Interviewer: The target is a transposase IS200-like domain-containing protein from Ignavibacteria, or possibly one domain of it: MGLPNRKRNRLEGYDYSSGGYYFVTVCIKERSDFLGKIKNEKMFLNGFGKIVSAAWLDLPNHYFNCELDYYVIMPDHIHGIIIIDNTLKKKDNKSANHSLSEIIRGFKTFSSKRINKKLKIDKKFKWQKSFYDRIIRSENELYFIRNYIQLNPLKWDLEKNHPENLYM

The starting design is a 65-residue minibinder: MTREDLVEALEQLAEKLKKEKPKAVVYEKPSVTLVAVVRRDSIMIYLQDNEDGGLQQTPIPLKER

A model of the two together, with the target as the first chain:
Amino acid sequence: MGLPNRKRNRLEGYDYSSGGYYFVTVCIKERSDFLGKIKNEKMFLNGFGKIVSAAWLDLPNHYFNCELDYYVIMPDHIHGIIIIDNTLKKKDNKSANHSLSEIIRGFKTFSSKRINKKLKIDKKFKWQKSFYDRIIRSENELYFIRNYIQLNPLKWDLEKNHPENLYM
Amino acid sequence: MTREDLVEALEQLAEKLKKEKPKAVVYEKPSVTLVAVVRRDSIMIYLQDNEDGGLQQTPIPLKER
């Protein structure tokens, strides 16, 4: 855990009533490497990985209160930062604010449907039912999580090929 | 990606940003995918190298005027 854990409740100037920044992790069922591979400390998306990437980046077009920060697609999971901003209103003002859970459910549904259509085998690709989420409460925490996301392909290759580095 | 691929992607993304009230704007070539996601006070730029792998991403702050 590299996050500054003692400062979550003390972010000055941050208005939690309008939403928040959420760090999320969504994992493929059984941690299968469906989305591509790490080579030379870089992630190479395959066709399924590109479907996942497009579905993620399209979220603001489907959910009016959703904005995106950093993300990374790994062979068997995705990390990302979703911004919920409830001050962004639909034109009709009658639409309910979308929850983080609703947004992630949509992401899982859209991406898995498209992947399984390409596989031509119904329900071969599945996300885990749950996902990890954590509200980001400070700019220092955001900076740290952004760095974690950006360095994820580097750490994957090191951990996979050099497990001794995990205990350093 | 080549320099020319990136330059063309940047030009096309700029044109799309000028013409639309965007939430997300995508320009894609076989060698590169360039995405702008508009936020309240910034634009996120995502640059995916489709040939050599890797994703570069950064927020670019915007001024009101």

How does it sit on the target?

Designer: Its strands lie against the target's Leu57, Asp69, Tyr70 and Tyr71. From the binder's loops, Lys23 reaches target Pro60 and Phe64, while Arg40 reaches target Glu67, Asp85 and Thr87. However plausible, these structures and all the binding effects are computed, not measured.

Interviewer: What happens with tyrosine in place of the binder's Lys23?

Designer: That design is predicted to bind far more weakly. Lysine rests against target Pro60 and hydrogen-bonds to the backbone of Phe64. Tyrosine yields no reliable placement, perhaps because a rigid ring cannot follow the same path.

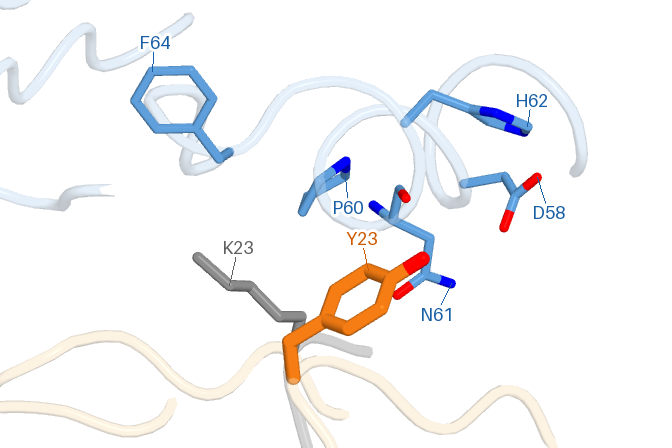
Tyrosine (orange) in place of Lys23 (gray), overlaid on the earlier pose, with target Pro60, Asn61 and Phe64 in blue. The close-ups each come from a single predicted structure, whose polar contacts are dashed; only those that persist from model to model count as bonds in the text.

Interviewer: And isoleucine in place of binder Leu55?

Designer: The substitution is predicted to be neutral, so the starting design remains the incumbent, the best so far. Both side chains lie against target Tyr71, whose ring seems to accept either hydrophobic shape.

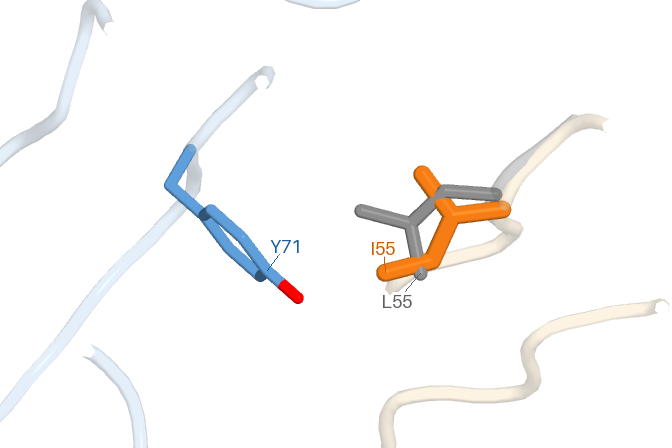
Isoleucine in place of Leu55, beside target Tyr71.

Interviewer: What about lysine in place of binder Tyr46?

Designer: It scores far below the incumbent. Tyrosine nestles against target Leu57 and Tyr71 and hydrogen-bonds to the backbone of Asp69. The lysine design has no dependable pose; a charged tip probably suits that nonpolar patch poorly.

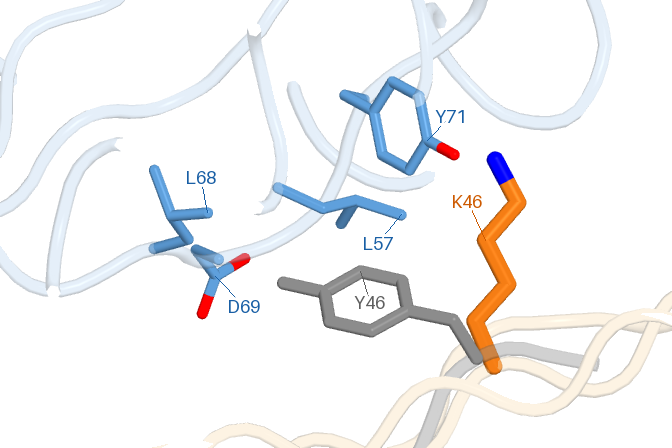
Lysine in place of Tyr46, overlaid on the earlier pose, with target Leu57, Asp69 and Tyr71.

Interviewer: How does asparagine fare in place of binder Gln57?

Designer: The modelled interaction gets much weaker. Glutamine lies along target Tyr70, bonds to it through the binder's main chain, and hydrogen-bonds to the backbone of Tyr71. Asparagine leaves the docking uncertain. Being one carbon shorter, its amide may not reach that backbone.

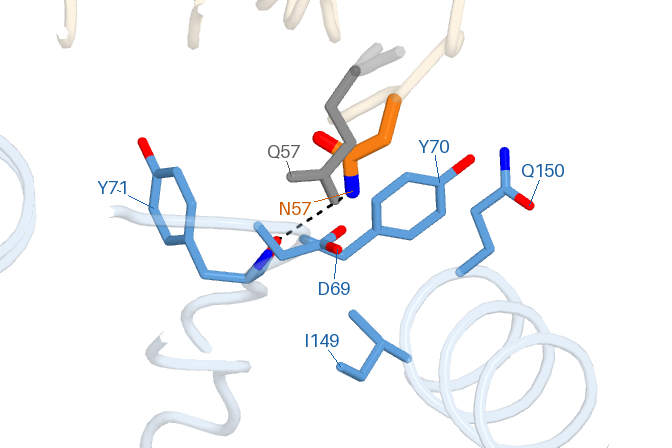
Asparagine in place of Gln57, near target Tyr70 and Tyr71.

Interviewer: And glutamate in place of binder Asp52?

Designer: This design is predicted to bind far more tightly and becomes the incumbent. Either loop residue only grazes target Lys42 and Phe44, so the contacts do not explain the gain.

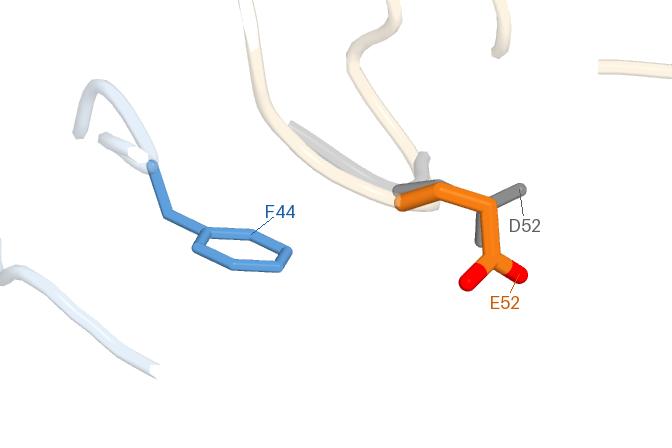
Glutamate in place of Asp52, near target Phe44.

Interviewer: With Glu52 carried forward, what does tryptophan do in place of binder Arg40?

Designer: It is predicted to be strongly deleterious. Arginine forms a salt bridge with target Asp85, hydrogen-bonds to Thr87 and leans on Leu88, while its backbone bonds to Glu67. Tryptophan merely brushes Glu67 and Asp85, suggesting that its bulk keeps the loop from settling.

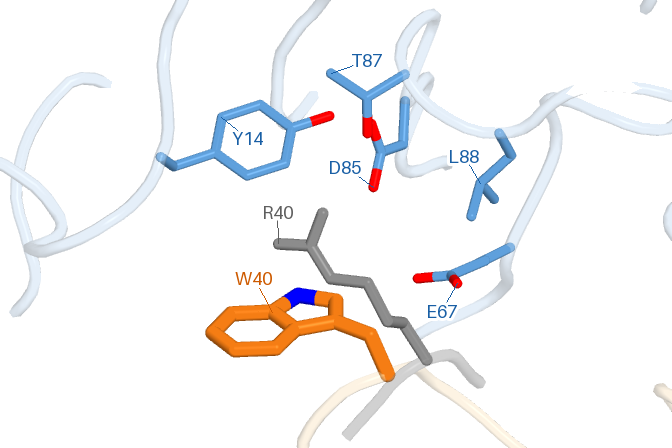
Tryptophan in place of Arg40, with target Glu67, Asp85, Thr87 and Leu88.

Interviewer: What about aspartate in place of binder Lys23?

Designer: It scores far below the incumbent. There, lysine meets target Pro60 and Phe64, and its backbone bonds to Asn61. With aspartate, no trustworthy pose emerges. A short carboxylate presumably can neither cover the proline nor donate lysine's hydrogen bond.

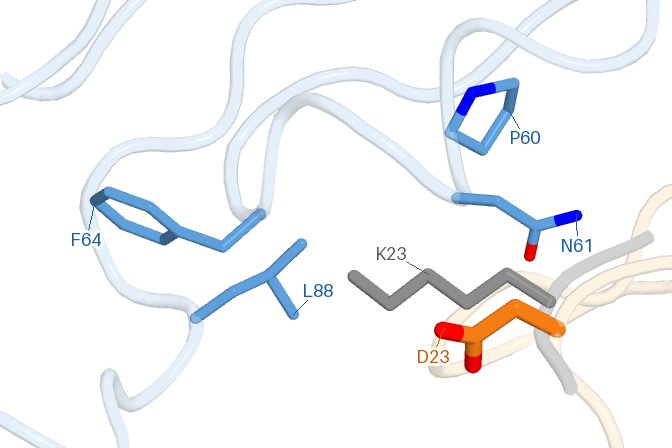
Aspartate in place of Lys23, overlaid on the earlier pose, with target Pro60, Asn61 and Phe64.

Interviewer: And asparagine in place of binder Tyr46?

Designer: That design is predicted to bind much more weakly, and its placement is unresolved. A small polar amide is probably unable to span target Leu57 and Tyr71 as the aromatic ring does.

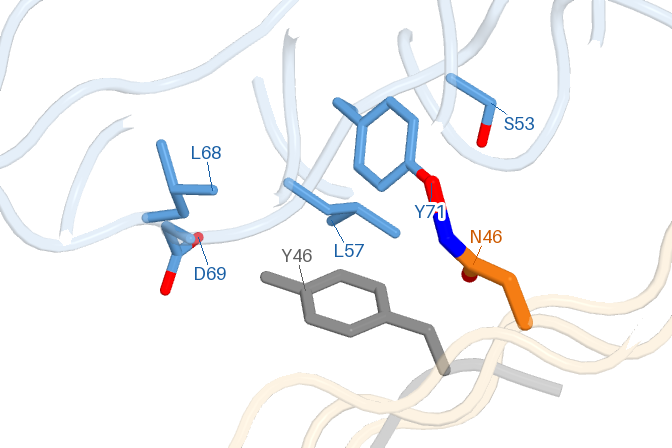
Asparagine in place of Tyr46, with target Leu57, Asp69 and Tyr71.

Interviewer: What comes of tryptophan in place of binder Gln57?

Designer: The modelled interaction gets far weaker, with no convincing pose. Although a ring could in principle stack on target Tyr70, it probably cannot reproduce slender glutamine's hydrogen bond to the Tyr71 backbone.

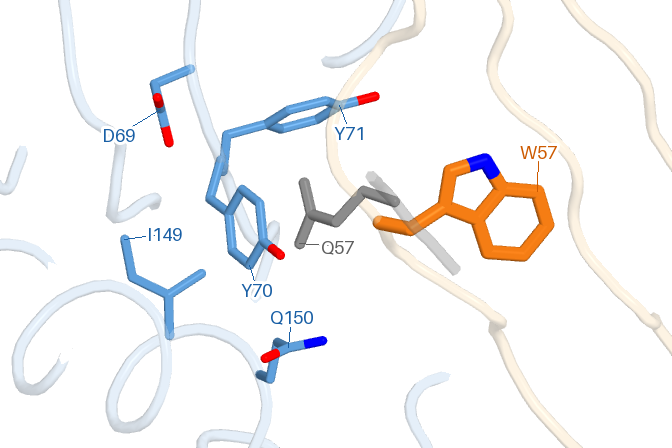
Tryptophan in place of Gln57, near target Tyr70 and Tyr71.

Interviewer: How about tyrosine in place of binder Gly54?

Designer: It is predicted to be deleterious. Glycine pairs backbone to backbone with target Met43, whereas tyrosine finds no lasting contact. Binder Arg39 also loses target Ile83, and binder Gln48 loses target Leu45, so the added bulk may shift the sheet.

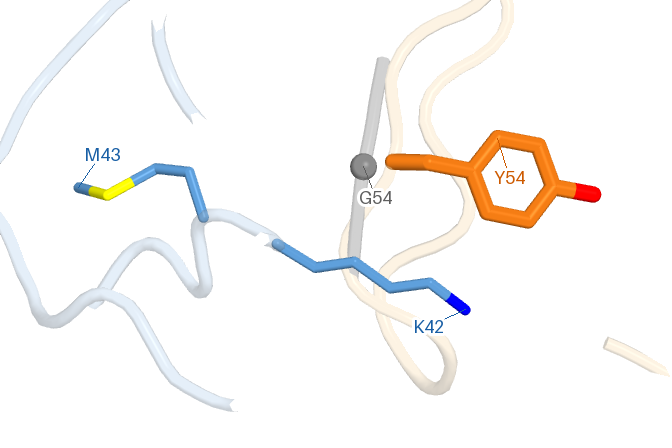
Tyrosine in place of Gly54, beside target Lys42 and Met43.

Interviewer: And glycine in place of binder Glu51?

Designer: The design scores far below the incumbent and cannot be placed with confidence. Glutamate only skims target Phe44, so direct contact explains little. Glycine might make the loop too flexible.

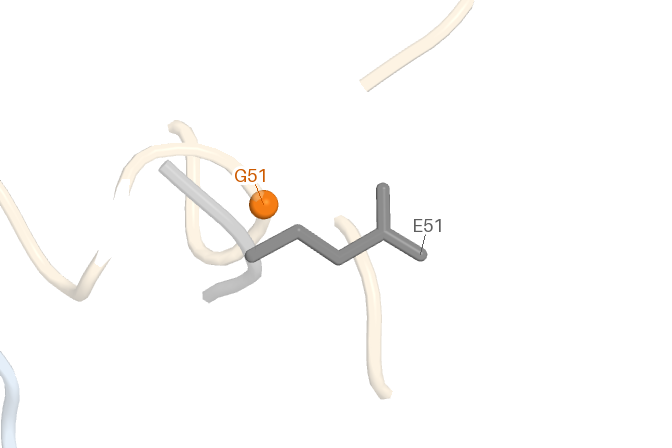
Glycine in place of Glu51, overlaid on the earlier pose, with no target residue close enough to draw.

Interviewer: What does methionine do in place of binder Gln57?

Designer: It is predicted to be strongly deleterious, and the pose is again uncertain. Methionine has roughly glutamine's length but lacks the amide. Together with asparagine and tryptophan, this suggests that the target's Tyr71 backbone needs a hydrogen-bonding group at just glutamine's reach.

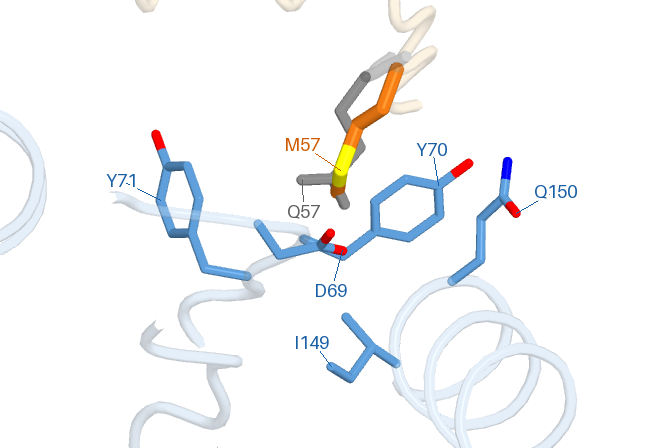
Methionine in place of Gln57, near target Tyr70 and Tyr71.

Interviewer: What about threonine in place of binder Val35?

Designer: The modelled interaction gets stronger, and this becomes the incumbent. Both residues rest on target Leu57, and both have the branched shape that suits a strand. Threonine's hydroxyl shows no new bond to the target, leaving the gain unexplained.

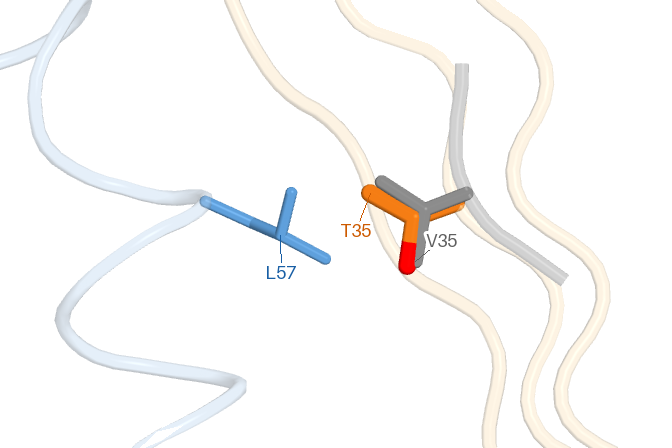
Threonine in place of Val35, beside target Leu57.

Interviewer: With Thr35 kept, how does serine fare in place of binder Lys23?

Designer: It scores below the incumbent. Serine keeps the main-chain bond to target Asn61 and bonds to the backbone of Leu57, but gives up Pro60 and Phe64. Binder Pro22 now lies against target Pro60 and Asn61, while binder Ala24, Val37 and Met44 lose target Asn61, Leu68 and Asp69, respectively. A short hydrogen-bond donor seems to replace lysine only partly.

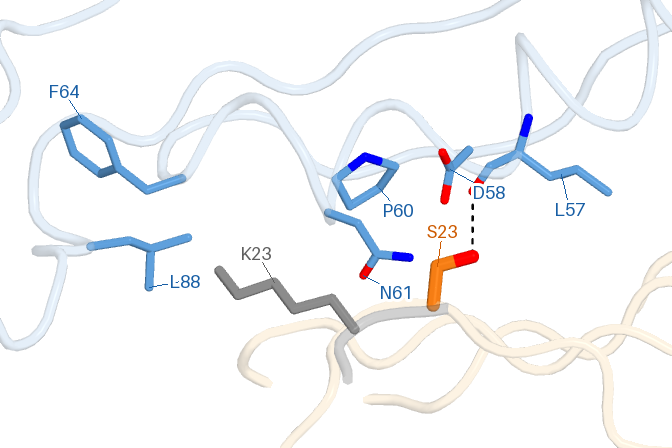
Serine in place of Lys23, with target Leu57, Pro60, Asn61 and Phe64.

Interviewer: And alanine in place of binder Pro22?

Designer: This design is predicted to bind more tightly and takes over as the incumbent. Both residues make only glancing contact with target Asn61, and binder Val37 loses target Leu68, so the contacts offer no reason. Removing proline's constraint may help the loop settle.

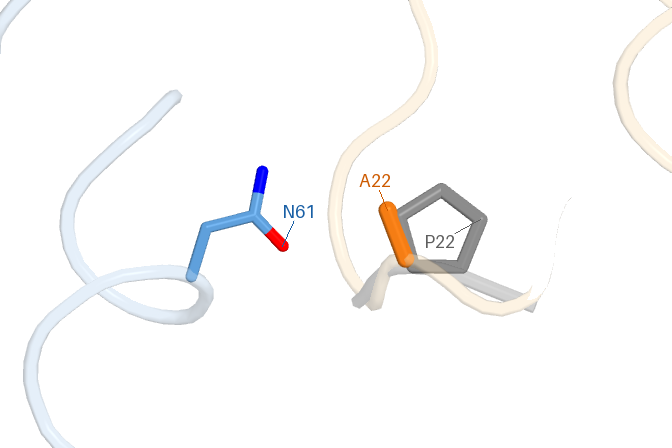
Alanine in place of Pro22, near target Asn61.

Interviewer: Building on Ala22, what about lysine in place of binder Leu55?

Designer: The modelled interaction gets weaker. Lysine still lies against target Tyr71 and adds a hydrogen bond to its backbone, while binder Gln57 gains one to target Gln150. However, binder Val37 loses target Pro60, and binder Arg39 loses target Ile83. The new bonds may not repay the lost packing or the cost of partly burying a charge.

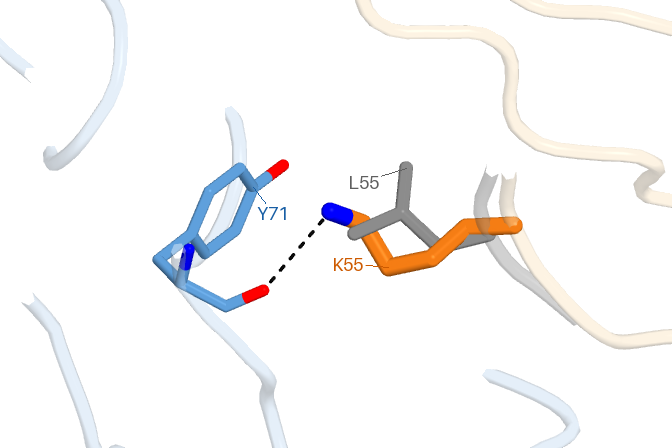
Lysine in place of Leu55, beside target Tyr71.

Interviewer: How does methionine do in place of binder Arg40?

Designer: It is predicted to be neutral, and arginine stays. Methionine retains the main-chain bond to target Glu67 and the contact with Leu88, but drops the links to Asp85 and Thr87. Since tryptophan loses all of these, a flexible chain that lets the loop settle appears more important than charge.

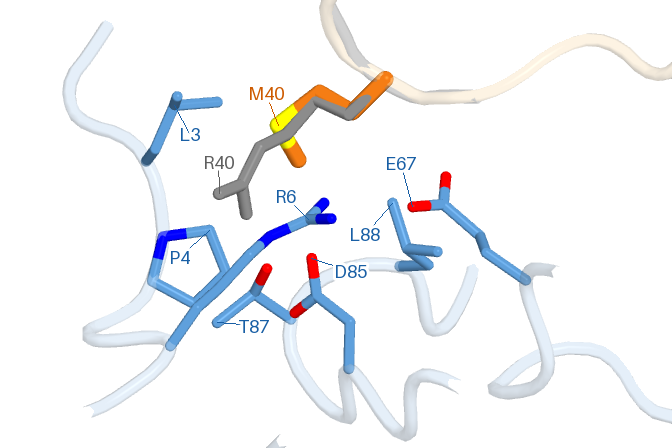
Methionine in place of Arg40, with target Glu67, Asp85, Thr87 and Leu88.

Interviewer: And valine in place of binder Gly53?

Designer: That design is predicted to bind more weakly. Glycine lightly touches target Lys42, Met43 and Phe44, while valine grazes only Lys42. Binder Gly54 also loses its backbone bond to target Met43, suggesting that a side chain here pushes the strands apart.

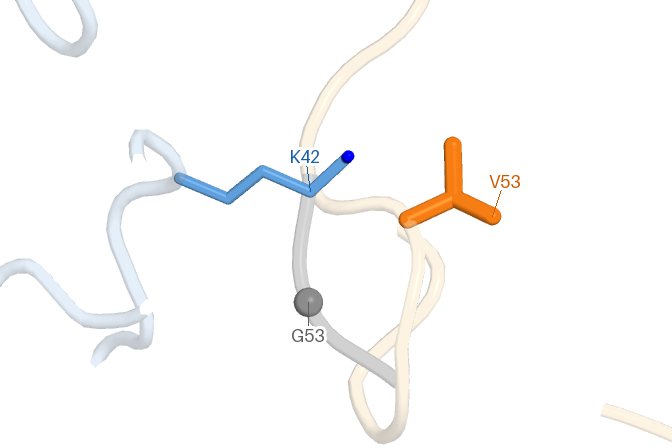
Valine in place of Gly53, with the old binder overlaid on the new pose, near target Lys42.

Interviewer: What happens with methionine in place of binder Tyr46?

Designer: It scores below the incumbent. Methionine keeps contact with target Leu57 and Tyr71 but lacks the bond to the Asp69 backbone. Binder Gln57 gains packing against target Tyr71, while binder Val37 loses target Pro60. Retaining a hydrophobic surface may explain why the predicted penalty is milder than for lysine or asparagine.

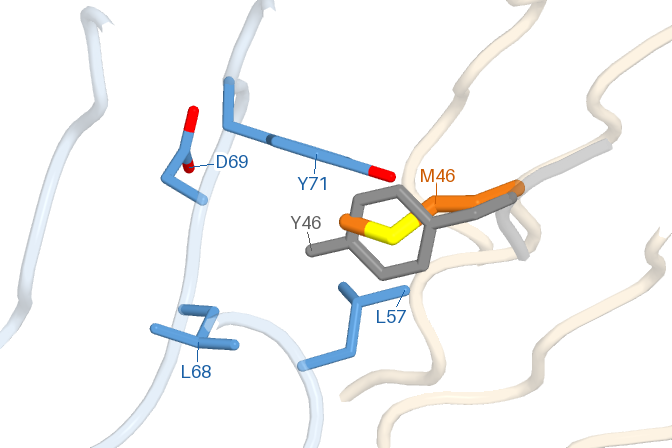
Methionine in place of Tyr46, with target Leu57, Asp69 and Tyr71.

Interviewer: Which design ranks highest overall?

Designer: The one combining Ala22, Thr35 and Glu52. It scores far above the start, with a confidently predicted interface. Its sequence is: MTREDLVEALEQLAEKLKKEKAKAVVYEKPSVTLTAVVRRDSIMIYLQDNEEGGLQQTPIPLKER

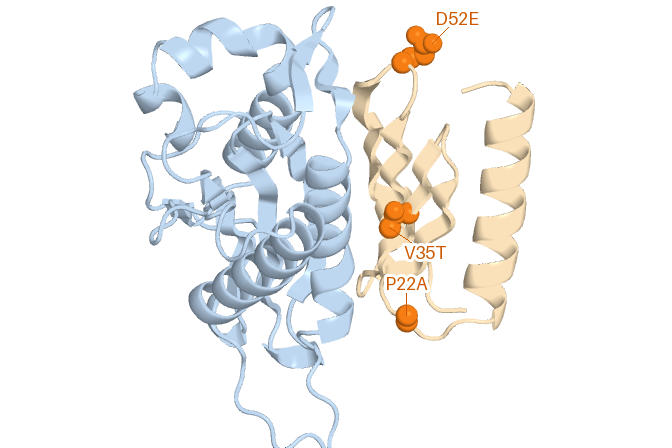
The whole final complex, with the target pale blue, the binder pale orange and side chains that differ from the start as orange spheres.

Interviewer: So what does this target want from a binder?

Designer: The predictions favor side chains that both pack against the target and hydrogen-bond to its backbone. On the binder, that means long Lys23 at target Pro60 and Phe64, aromatic Tyr46 at target Leu57, Tyr71 and Asp69, and the amide-bearing Gln57 at target Tyr70 and Tyr71.

Elsewhere on the binder, they favor leucine or isoleucine at 55, flexible arginine or methionine at 40, and glycines at 53 and 54, where the backbones meet. They also prefer Ala22, Thr35, Glu51 and Glu52, for reasons the contacts leave open. They argue against large rings at 23, 40 and 57, shorter side chains at 23, 46 and 57, lysine at 46 or 55, and added bulk beside the target's Met43.